The target is the helicase C-terminal domain of human eukaryotic initiation factor 4A-I.

Target sequence: GIRQFYINVEREEWKLDTLCDLYETLTITQAVIFINTRRKVDWLTEKMHARDFTVSAMHGDMDQKERDVIMREFRSGSSRVLITTDLLARGIDVQQVSLVINYDLPTNRENYIHRIGRGGRFGRKGVAINMVTEEDKRTLRDIETFYNTSIEEMPLNVADLI

Starting nanobody sequence: EVQLVESGGGVVQPGGSLRLSCAASGFTLRKYAMHWVRQAPGKGPEWVSSILRYSGLTLYADSVKGRFTISRDNSKNTLYLQMNSLRPEDTALYYCARTERFIGRVADILKLFDYSSQGTLVTVSS

This is the structural model for those sequences.
């Protein structure tokens, strides 16, 4: 199954720094980072590029040719980190990705399972990490209850689970 | 020249507290992930706690969670470990260590640190 964790970032403005701390872990295999809006995808992508982190992004202003290139590079392994929204992730088989980051918790709790996948179908294990602020704690518990699952604090040895 | 100099060790009764300091020179503390590691007599090194470079996210070994607190003061270039509710099994040589990056594995932390302090002895005995 999917091992599910959270990181308590306390406040929204600490999420970028936390993601940067995790970058080497994100690139062990491949990671998909879910953000709730296209504008925030653009913002995060720009901020990470400004710090010399390599990430790809998928958003609605791209034409299909651009999206096809990004997906091809991701599927081939040339690109290790993809930032996207729920809508734009339609072409991604997230069940084949070993690490999913919810930079934002989904606004619709039913999207949670679609983001993280339902477990390793081909014997692959997976990890989902949820970045939560103090305001997100109730939403996180609601997701736990809704799916009858456990979301634990991220351990140091998270890389061993990927 | 990079140096890490620790202080604050000593003898304390069970249930007591100590605060360890690790003063860094020759580099800016916040540009690195910082760690506390301990080594009990006759045992190998055991990771205790980490503080990550960008976010300041803190991580703890299960054996010390709720009792120990890692922190840093970037203005004094000093790393701290506040140890509360000390137990005899916390007796060890404690040292701080630096890594350039974080990969999310304890074994990698113990293998990849490039500089460490010499250690300060903490003895917890009744």
């Amino acid at each position: 199954g999917i091992r599910q964790f959270y990181i308590n970032v306390e406040r929204e403005e600490w999420k970028l720094d936390t993601l940067c701390d995790l970058y080497e872990t994100l690139t062990i295999t491949q990671a998909v980072i879910f953000i709730n809006t296209r504008r925030k995808v653009d913002w995060l992508t720009e901020k990470m590029h400004a710090r010399d982190f390599t990430v790809s992004a998928m958003h609605g202003d791209m034409d299909q040719k651009e999206r096809d290139v990004i997906m091809r590079e991701f599927r081939s392994g040339s690109s290790r980190v993809l930032i996207t929204t729920d809508l734009l992730a339609r072409g991604i088989d997230v069940q084949q990705v070993s690490l999913v980051i919810n930079y934002d918790l989904p606004t619709n709790r039913e999207n949670y399972i679609h983001r993280i996948g339902r477990g390793g179908r081909f014997g692959r294990k997976g990890v989902a990490i949820n970045m939560v602020t103090e305001e997100d704690k109730r939403t996180l518990r609601d997701i736990e209850t809704f799916y009858n699952t456990s979301i634990e604090e991220m351990p140091l040895n998270v890389a061993d689970l990927i | 020249e990079v140096q890490l100099v620790e202080s604050g060790g000593g003898v304390v009764q069970p249930g007591g507290s100590l605060r360890l300091s690790c003063a860094a020179s020759g580099f800016t503390l916040r540009k690195y992930a910082m760690h506390w590691v301990r080594q009990a007599p006759g045992k190998g090194p055991e990771w205790v706690s980490s503080i990550l470079r960008y976010s300041g996210l803190t991580l703890y070994a299960d054996s010390v969670k709720g009792r120990f607190t890692i922190s840093r003061d970037n203005s004094k270039n000093t790393l701290y470990l506040q140890m509360n509710s000390l137990r005899p099994e916390d007796t060890a040589l404690y040292y701080c260590a630096r890594t350039e990056r974080f990969i999310g594995r304890v074994a990698d932390i113990l293998k990849l640190f490039d500089y460490s302090s010499q250690g300060t002895l903490v003895t917890v005995s009744s």

All structures and changes in binding described here come from computation, not from measurement.

Round 1 makes the mutation R105Q in the starting nanobody, our initial template. Binder Arg105 rests against the target's Ala159 and forms a salt bridge with its Asp160. The mutant is predicted to bind more weakly and is set aside. Gln105 hydrogen-bonds to target Glu24 instead, and binder Gly104 loses a backbone hydrogen bond to target Val158. Giving up the charge pair probably contributes to the loss.

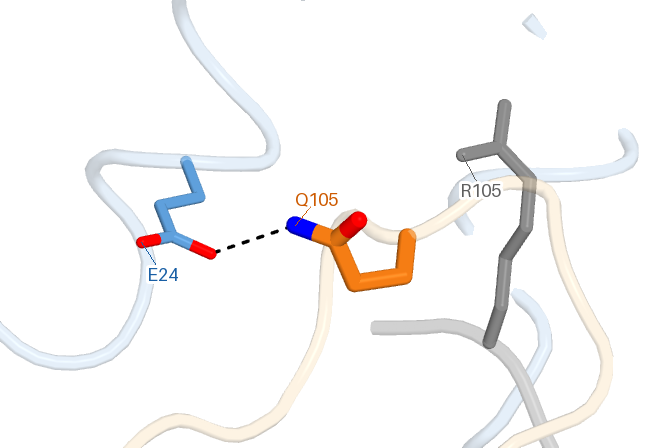
R105Q beside target Glu24, with the old binder laid onto the new pose; the old side chain is gray, the new one orange and the target blue. Here and below, any dashes link polar atoms that lie close in one sampled model; some don't hold up in repeat predictions, and the text doesn't count them.

Round 2 combines L52K, G56F and G104W. Binder Leu52 touches target Asp21, which Gly56 only grazes, while Gly104 bonds backbone to backbone with target Val158 and Ala159. The predicted effect is strongly negative. No reliable binding pose emerges, and the blame cannot be assigned to any one mutation.

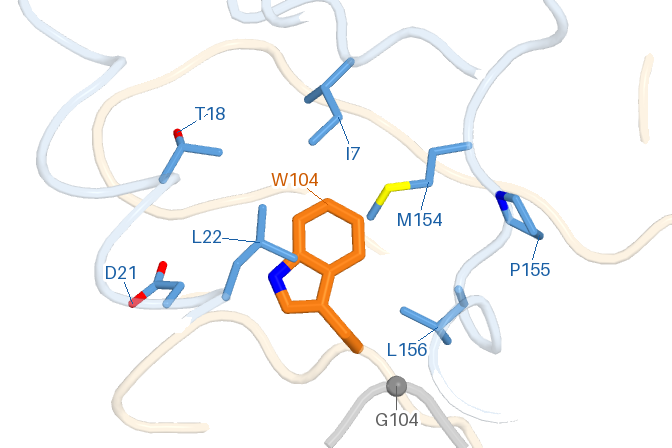
G104W among target residues including Ile7, Leu22, Met154 and Leu156.

Round 3 tries S55T. Binder Ser55 sits against target Asp17 and Thr18, and both its backbone and side chain hydrogen-bond to target Asp21. This variant is predicted to bind far more weakly, and its placement is uncertain. Threonine keeps the hydroxyl, so the likely trouble is an extra methyl group with little room beside the target helix.

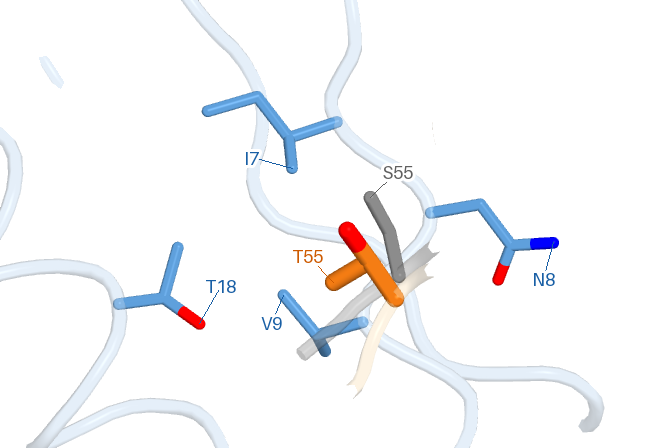
S55T with target Ile7, Asn8, Val9 and Thr18, the old binder overlaid on the new pose.

Round 4 pairs G104W with R105Q, replacing the glycine bonded to the backbone of target Val158 and Ala159 and the arginine paired with target Asp160. The result is predicted to bind more tightly and becomes the template. Trp104 keeps the backbone bonds and adds packing against target Ile7, Leu22, Met154 and Val158. Gln105 hydrogen-bonds to the target's Asp160 and Leu156 backbone. Since R105Q alone is unfavorable, the gain points to tryptophan, whose rings presumably cover a hydrophobic patch that glycine cannot reach.

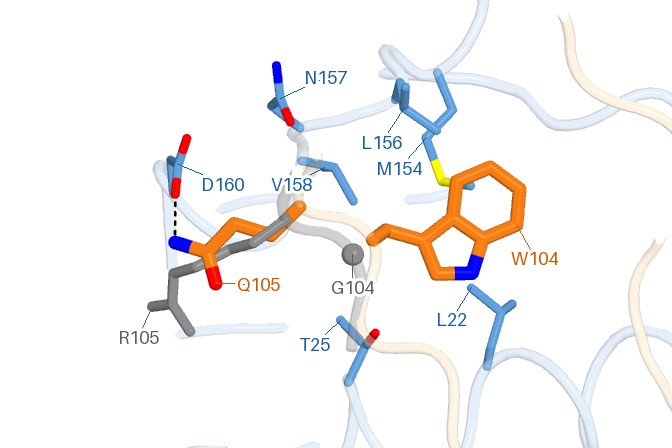
G104W and R105Q with target residues including Leu22, Met154, Val158 and Asp160.

Round 5 introduces Y54F. Binder Tyr54 lies against target Asp17, Cys20, Asp21 and Phe53, with a backbone hydrogen bond to Asp21. Predicted binding is essentially unchanged, and the template keeps tyrosine. Phenylalanine makes the same contacts, suggesting that the ring and backbone matter more here than the hydroxyl.

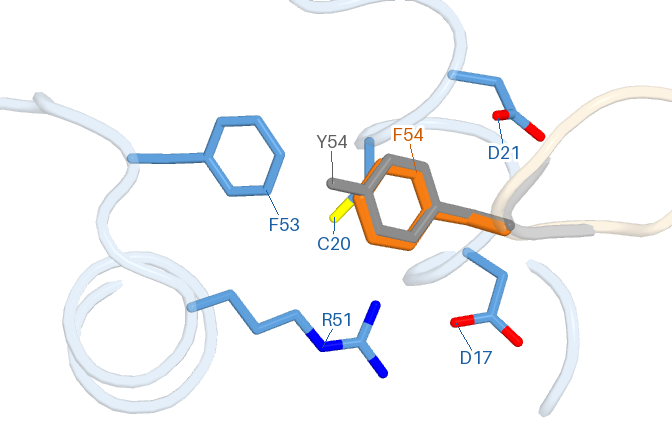
Y54F beside target Asp17, Cys20, Asp21, Arg51 and Phe53.

Round 6 makes I103Y and W104A. Binder Ile103 touches target Glu24, and Trp104 covers the hydrophobic patch. The pair has a large negative predicted effect. Tyr103 still touches Glu24 and Ala104 retains the backbone bonds, but the tryptophan's packing is gone. A methyl group is probably too small for the patch, although this round cannot separate the two mutations.

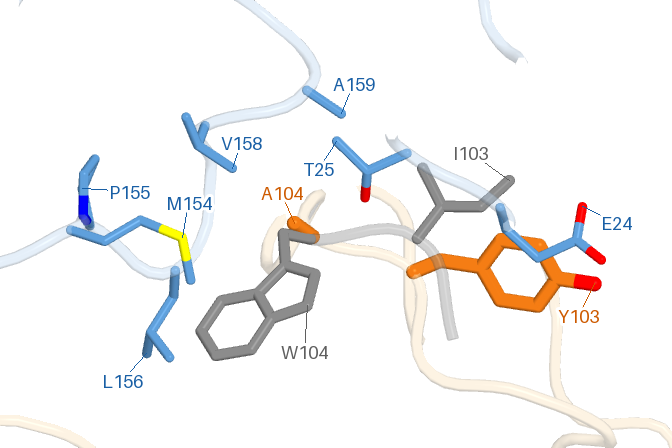
W104A and I103Y near target Glu24, Thr25, Met154, Val158 and Ala159.

Round 7 brings F102G, W104S and Q105N. In the template, Phe102 only brushes target Asp21, Glu24 and Thr25, Trp104 fills the patch, and Gln105 bonds to target Leu156 and Asp160. Much weaker binding is predicted. Asn105 preserves those bonds and the Gly102 backbone bonds to target Glu24, but Ser104 has neither the packing nor the backbone bonds of tryptophan. That loss is a plausible cause, though glycine may also loosen the loop.

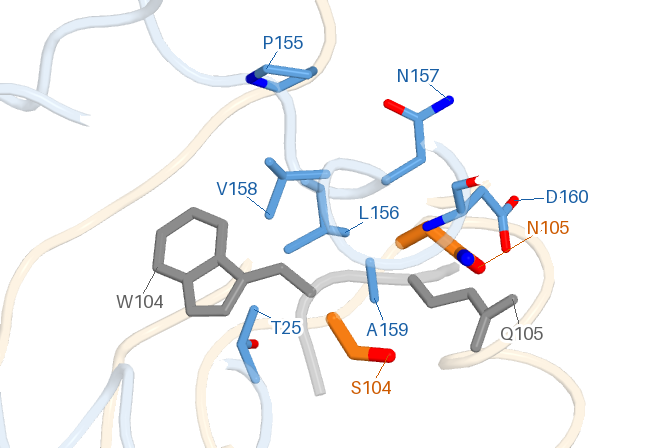
W104S and Q105N beside target Thr25 and the stretch from Pro155 to Asp160.

Round 8 tests W104D alone, at the residue that contacts target Ile7, Leu22, Met154 and Val158. The nanobody is predicted to bind far more weakly, with no dependable pose. Aspartate is short and charged, so it likely sacrifices packing and is costly to strip of water among nonpolar neighbors.

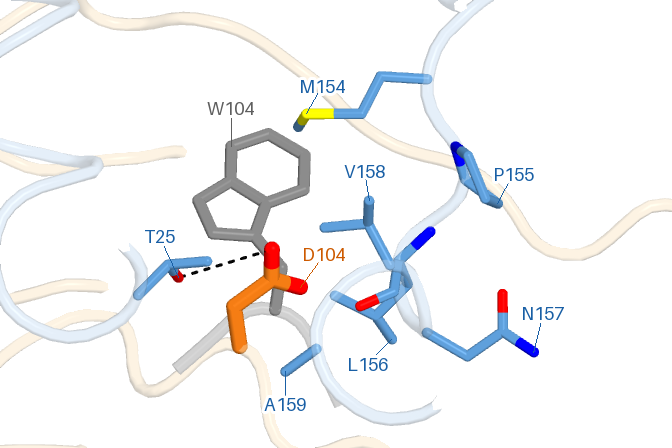
W104D with target Thr25 and Met154 through Ala159.

Round 9 takes I103Y by itself, replacing the isoleucine next to target Glu24. The predicted effect is negative, so isoleucine stays. Tyr103 keeps that contact, but binder Trp104 and Gln105 lose backbone bonds to target Val158 and Leu156, respectively. The bulkier ring may nudge the loop out of position. The penalty is smaller than in round 6, which suggests that W104A adds harm of its own there.

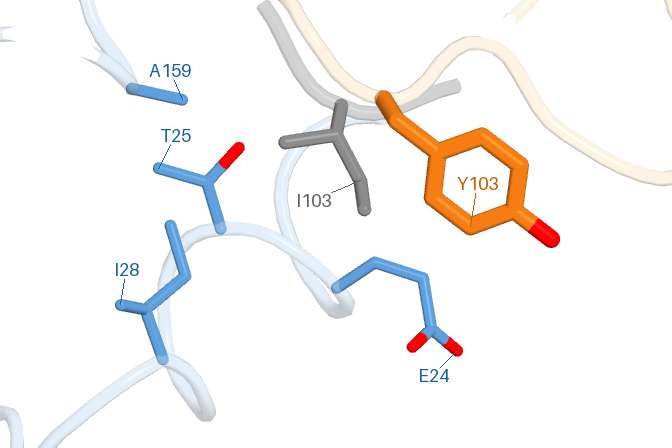
I103Y among target Glu24, Thr25, Ile28 and Ala159.

Round 10 makes L57R, where the binder's leucine has only a glancing contact with target Ile7. This design is predicted to bind more tightly and takes over as the template. Arg57 lies against Ile7 and hydrogen-bonds to the backbone of target Asn8. Arginine seems to suit this strand because its long stem can pack while its tip donates a hydrogen bond.

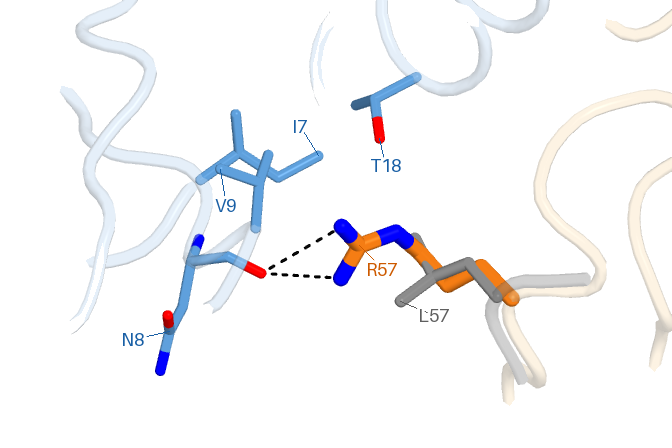
L57R beside target Ile7, Asn8, Val9 and Thr18.

Round 11 tries L52H, changing the leucine that rests on target Asp21. The predicted effect is sharply negative, and the complex cannot be modelled with confidence. A rigid, polar ring may fit poorly where leucine sits. The result of round 2, which also replaces Leu52, is consistent with a need for leucine's shape here.

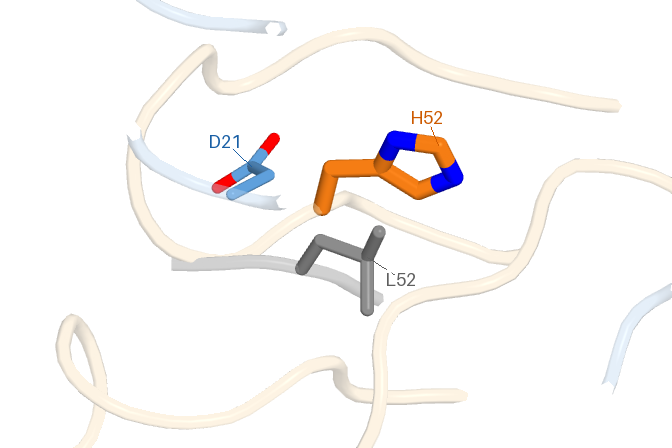
L52H next to target Asp21.

Round 12 combines D108E, I109L and F113L, at binder positions with no lasting contact with the target. The variant is predicted to bind slightly more tightly, and all three mutations enter the template. The new residues also stay off the target, while binder Arg101 gains contact with target Phe53 and binder Ile103 with target Ile28. A subtle shift of the loop is possible, but the contacts do not show which mutation helps or how.

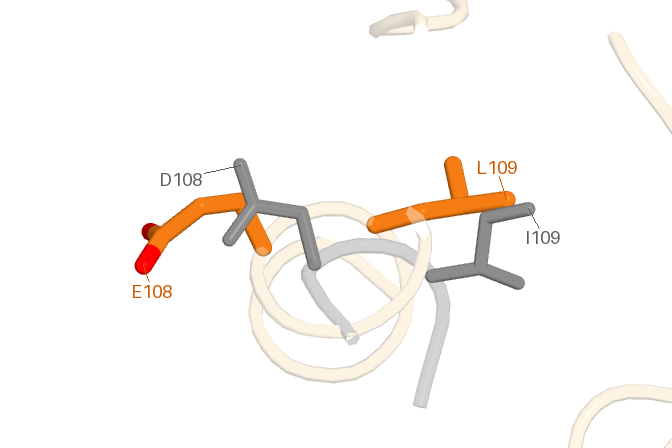
D108E and I109L, with no target residue near enough to be drawn.

Round 13 applies R57L and W104A. Binder Arg57 engages target Ile7 and Asn8. Trp104 now packs against target Leu22, Met154, Leu156 and Val158, and its backbone bonds to target Thr25, Val158 and Ala159. The double mutant is predicted to bind more weakly. Leu57 touches Ile7 but loses the Asn8 bond, while Ala104 holds on to Thr25 and Ala159 but leaves the patch uncovered. Both losses probably count.

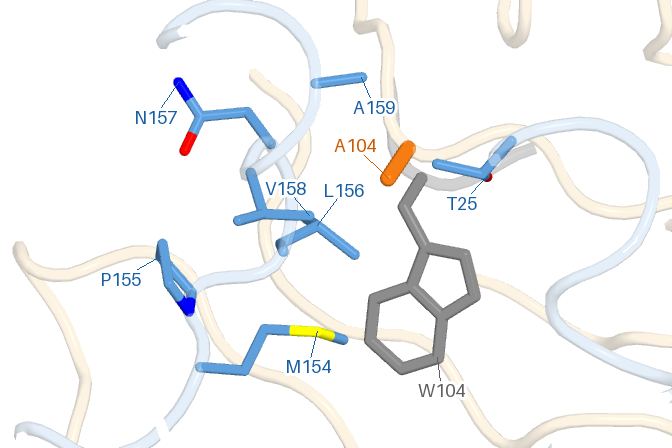
W104A near target Thr25 and Met154 through Ala159.

Round 14 makes L59F and W104F. Binder Leu59 leans on target Leu156, part of the patch under Trp104. The predicted effect is about neutral, and the template stands. Phe59 keeps the Leu156 contact, and Phe104 reproduces the tryptophan's hydrophobic contacts and backbone bonds. A smaller aromatic ring apparently serves at position 104, at least alongside Phe59.

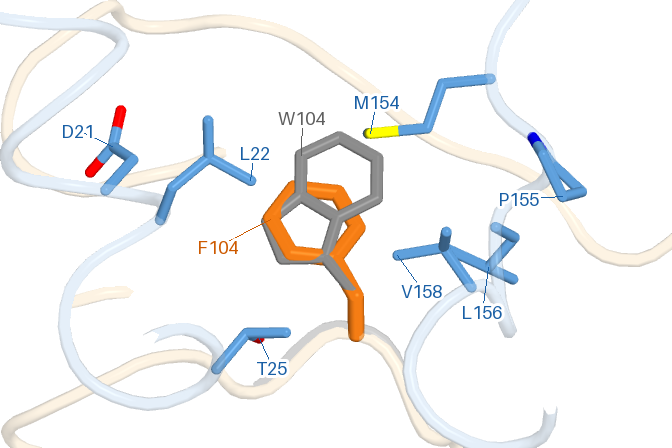
W104F among target residues including Leu22, Thr25, Met154, Leu156 and Val158.

Round 15 pairs I103A with W104V, replacing the isoleucine against target Ile28 and the tryptophan on the patch. Binding is predicted to be far weaker, so neither is kept. Ala103 makes no persistent contact, Val104 touches only target Ala159, and binder Arg57 loses its hold on target Ile7 and Asn8. Both replacements are nonpolar, so hydrophobicity without enough size seems insufficient.

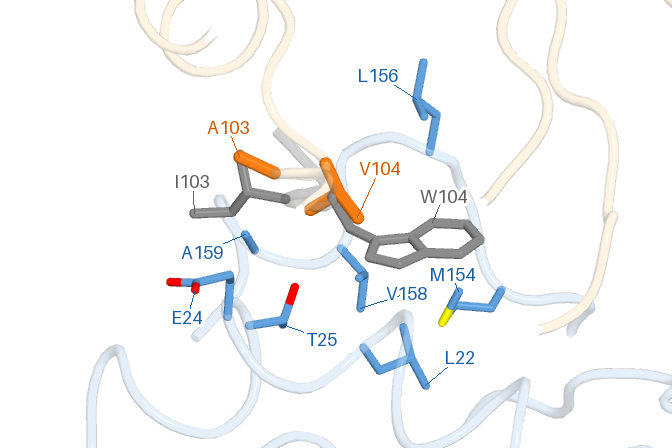
W104V and I103A near target Leu22, Glu24, Thr25, Val158 and Ala159.

The best design is the template from round 12, carrying L57R, G104W, R105Q, D108E, I109L and F113L. It is predicted to bind far more tightly than the starting nanobody, and its interface is modelled with confidence.

Final sequence: EVQLVESGGGVVQPGGSLRLSCAASGFTLRKYAMHWVRQAPGKGPEWVSSILRYSGRTLYADSVKGRFTISRDNSKNTLYLQMNSLRPEDTALYYCARTERFIWQVAELLKLLDYSSQGTLVTVSS

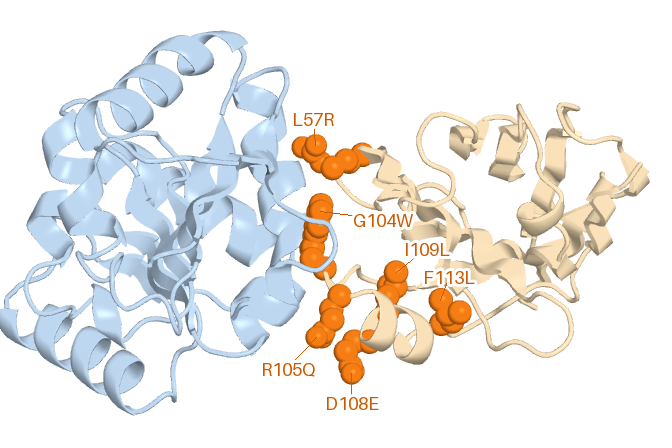
The final complex, with the target pale blue, the binder pale orange and the side chains that differ from the start as orange spheres.

For this target, the predictions favor a large aromatic side chain at binder position 104, covering target Leu22, Met154, Leu156 and Val158 while its backbone pairs with Val158 and Ala159. They favor arginine over leucine at binder position 57, where it reaches the target strand at Ile7 and Asn8. Around target Asp21, they support keeping the binder's Leu52, the small Ser55 and an aromatic ring at 54, either tyrosine or phenylalanine.

Other contacts complete the modelled interface. Binder Trp47, Leu59 and Val106 offer nonpolar surface to target Leu156, and binder Ile103 does the same for target Ile28. Binder Arg101 forms a salt bridge with target Glu24. Binder Gln105 hydrogen-bonds to target Asp160, though it shows no benefit on its own.

The changes to avoid, on these predictions, are small or charged residues at binder position 104, tyrosine at 103, histidine at 52 and even the modest step from serine to threonine at 55.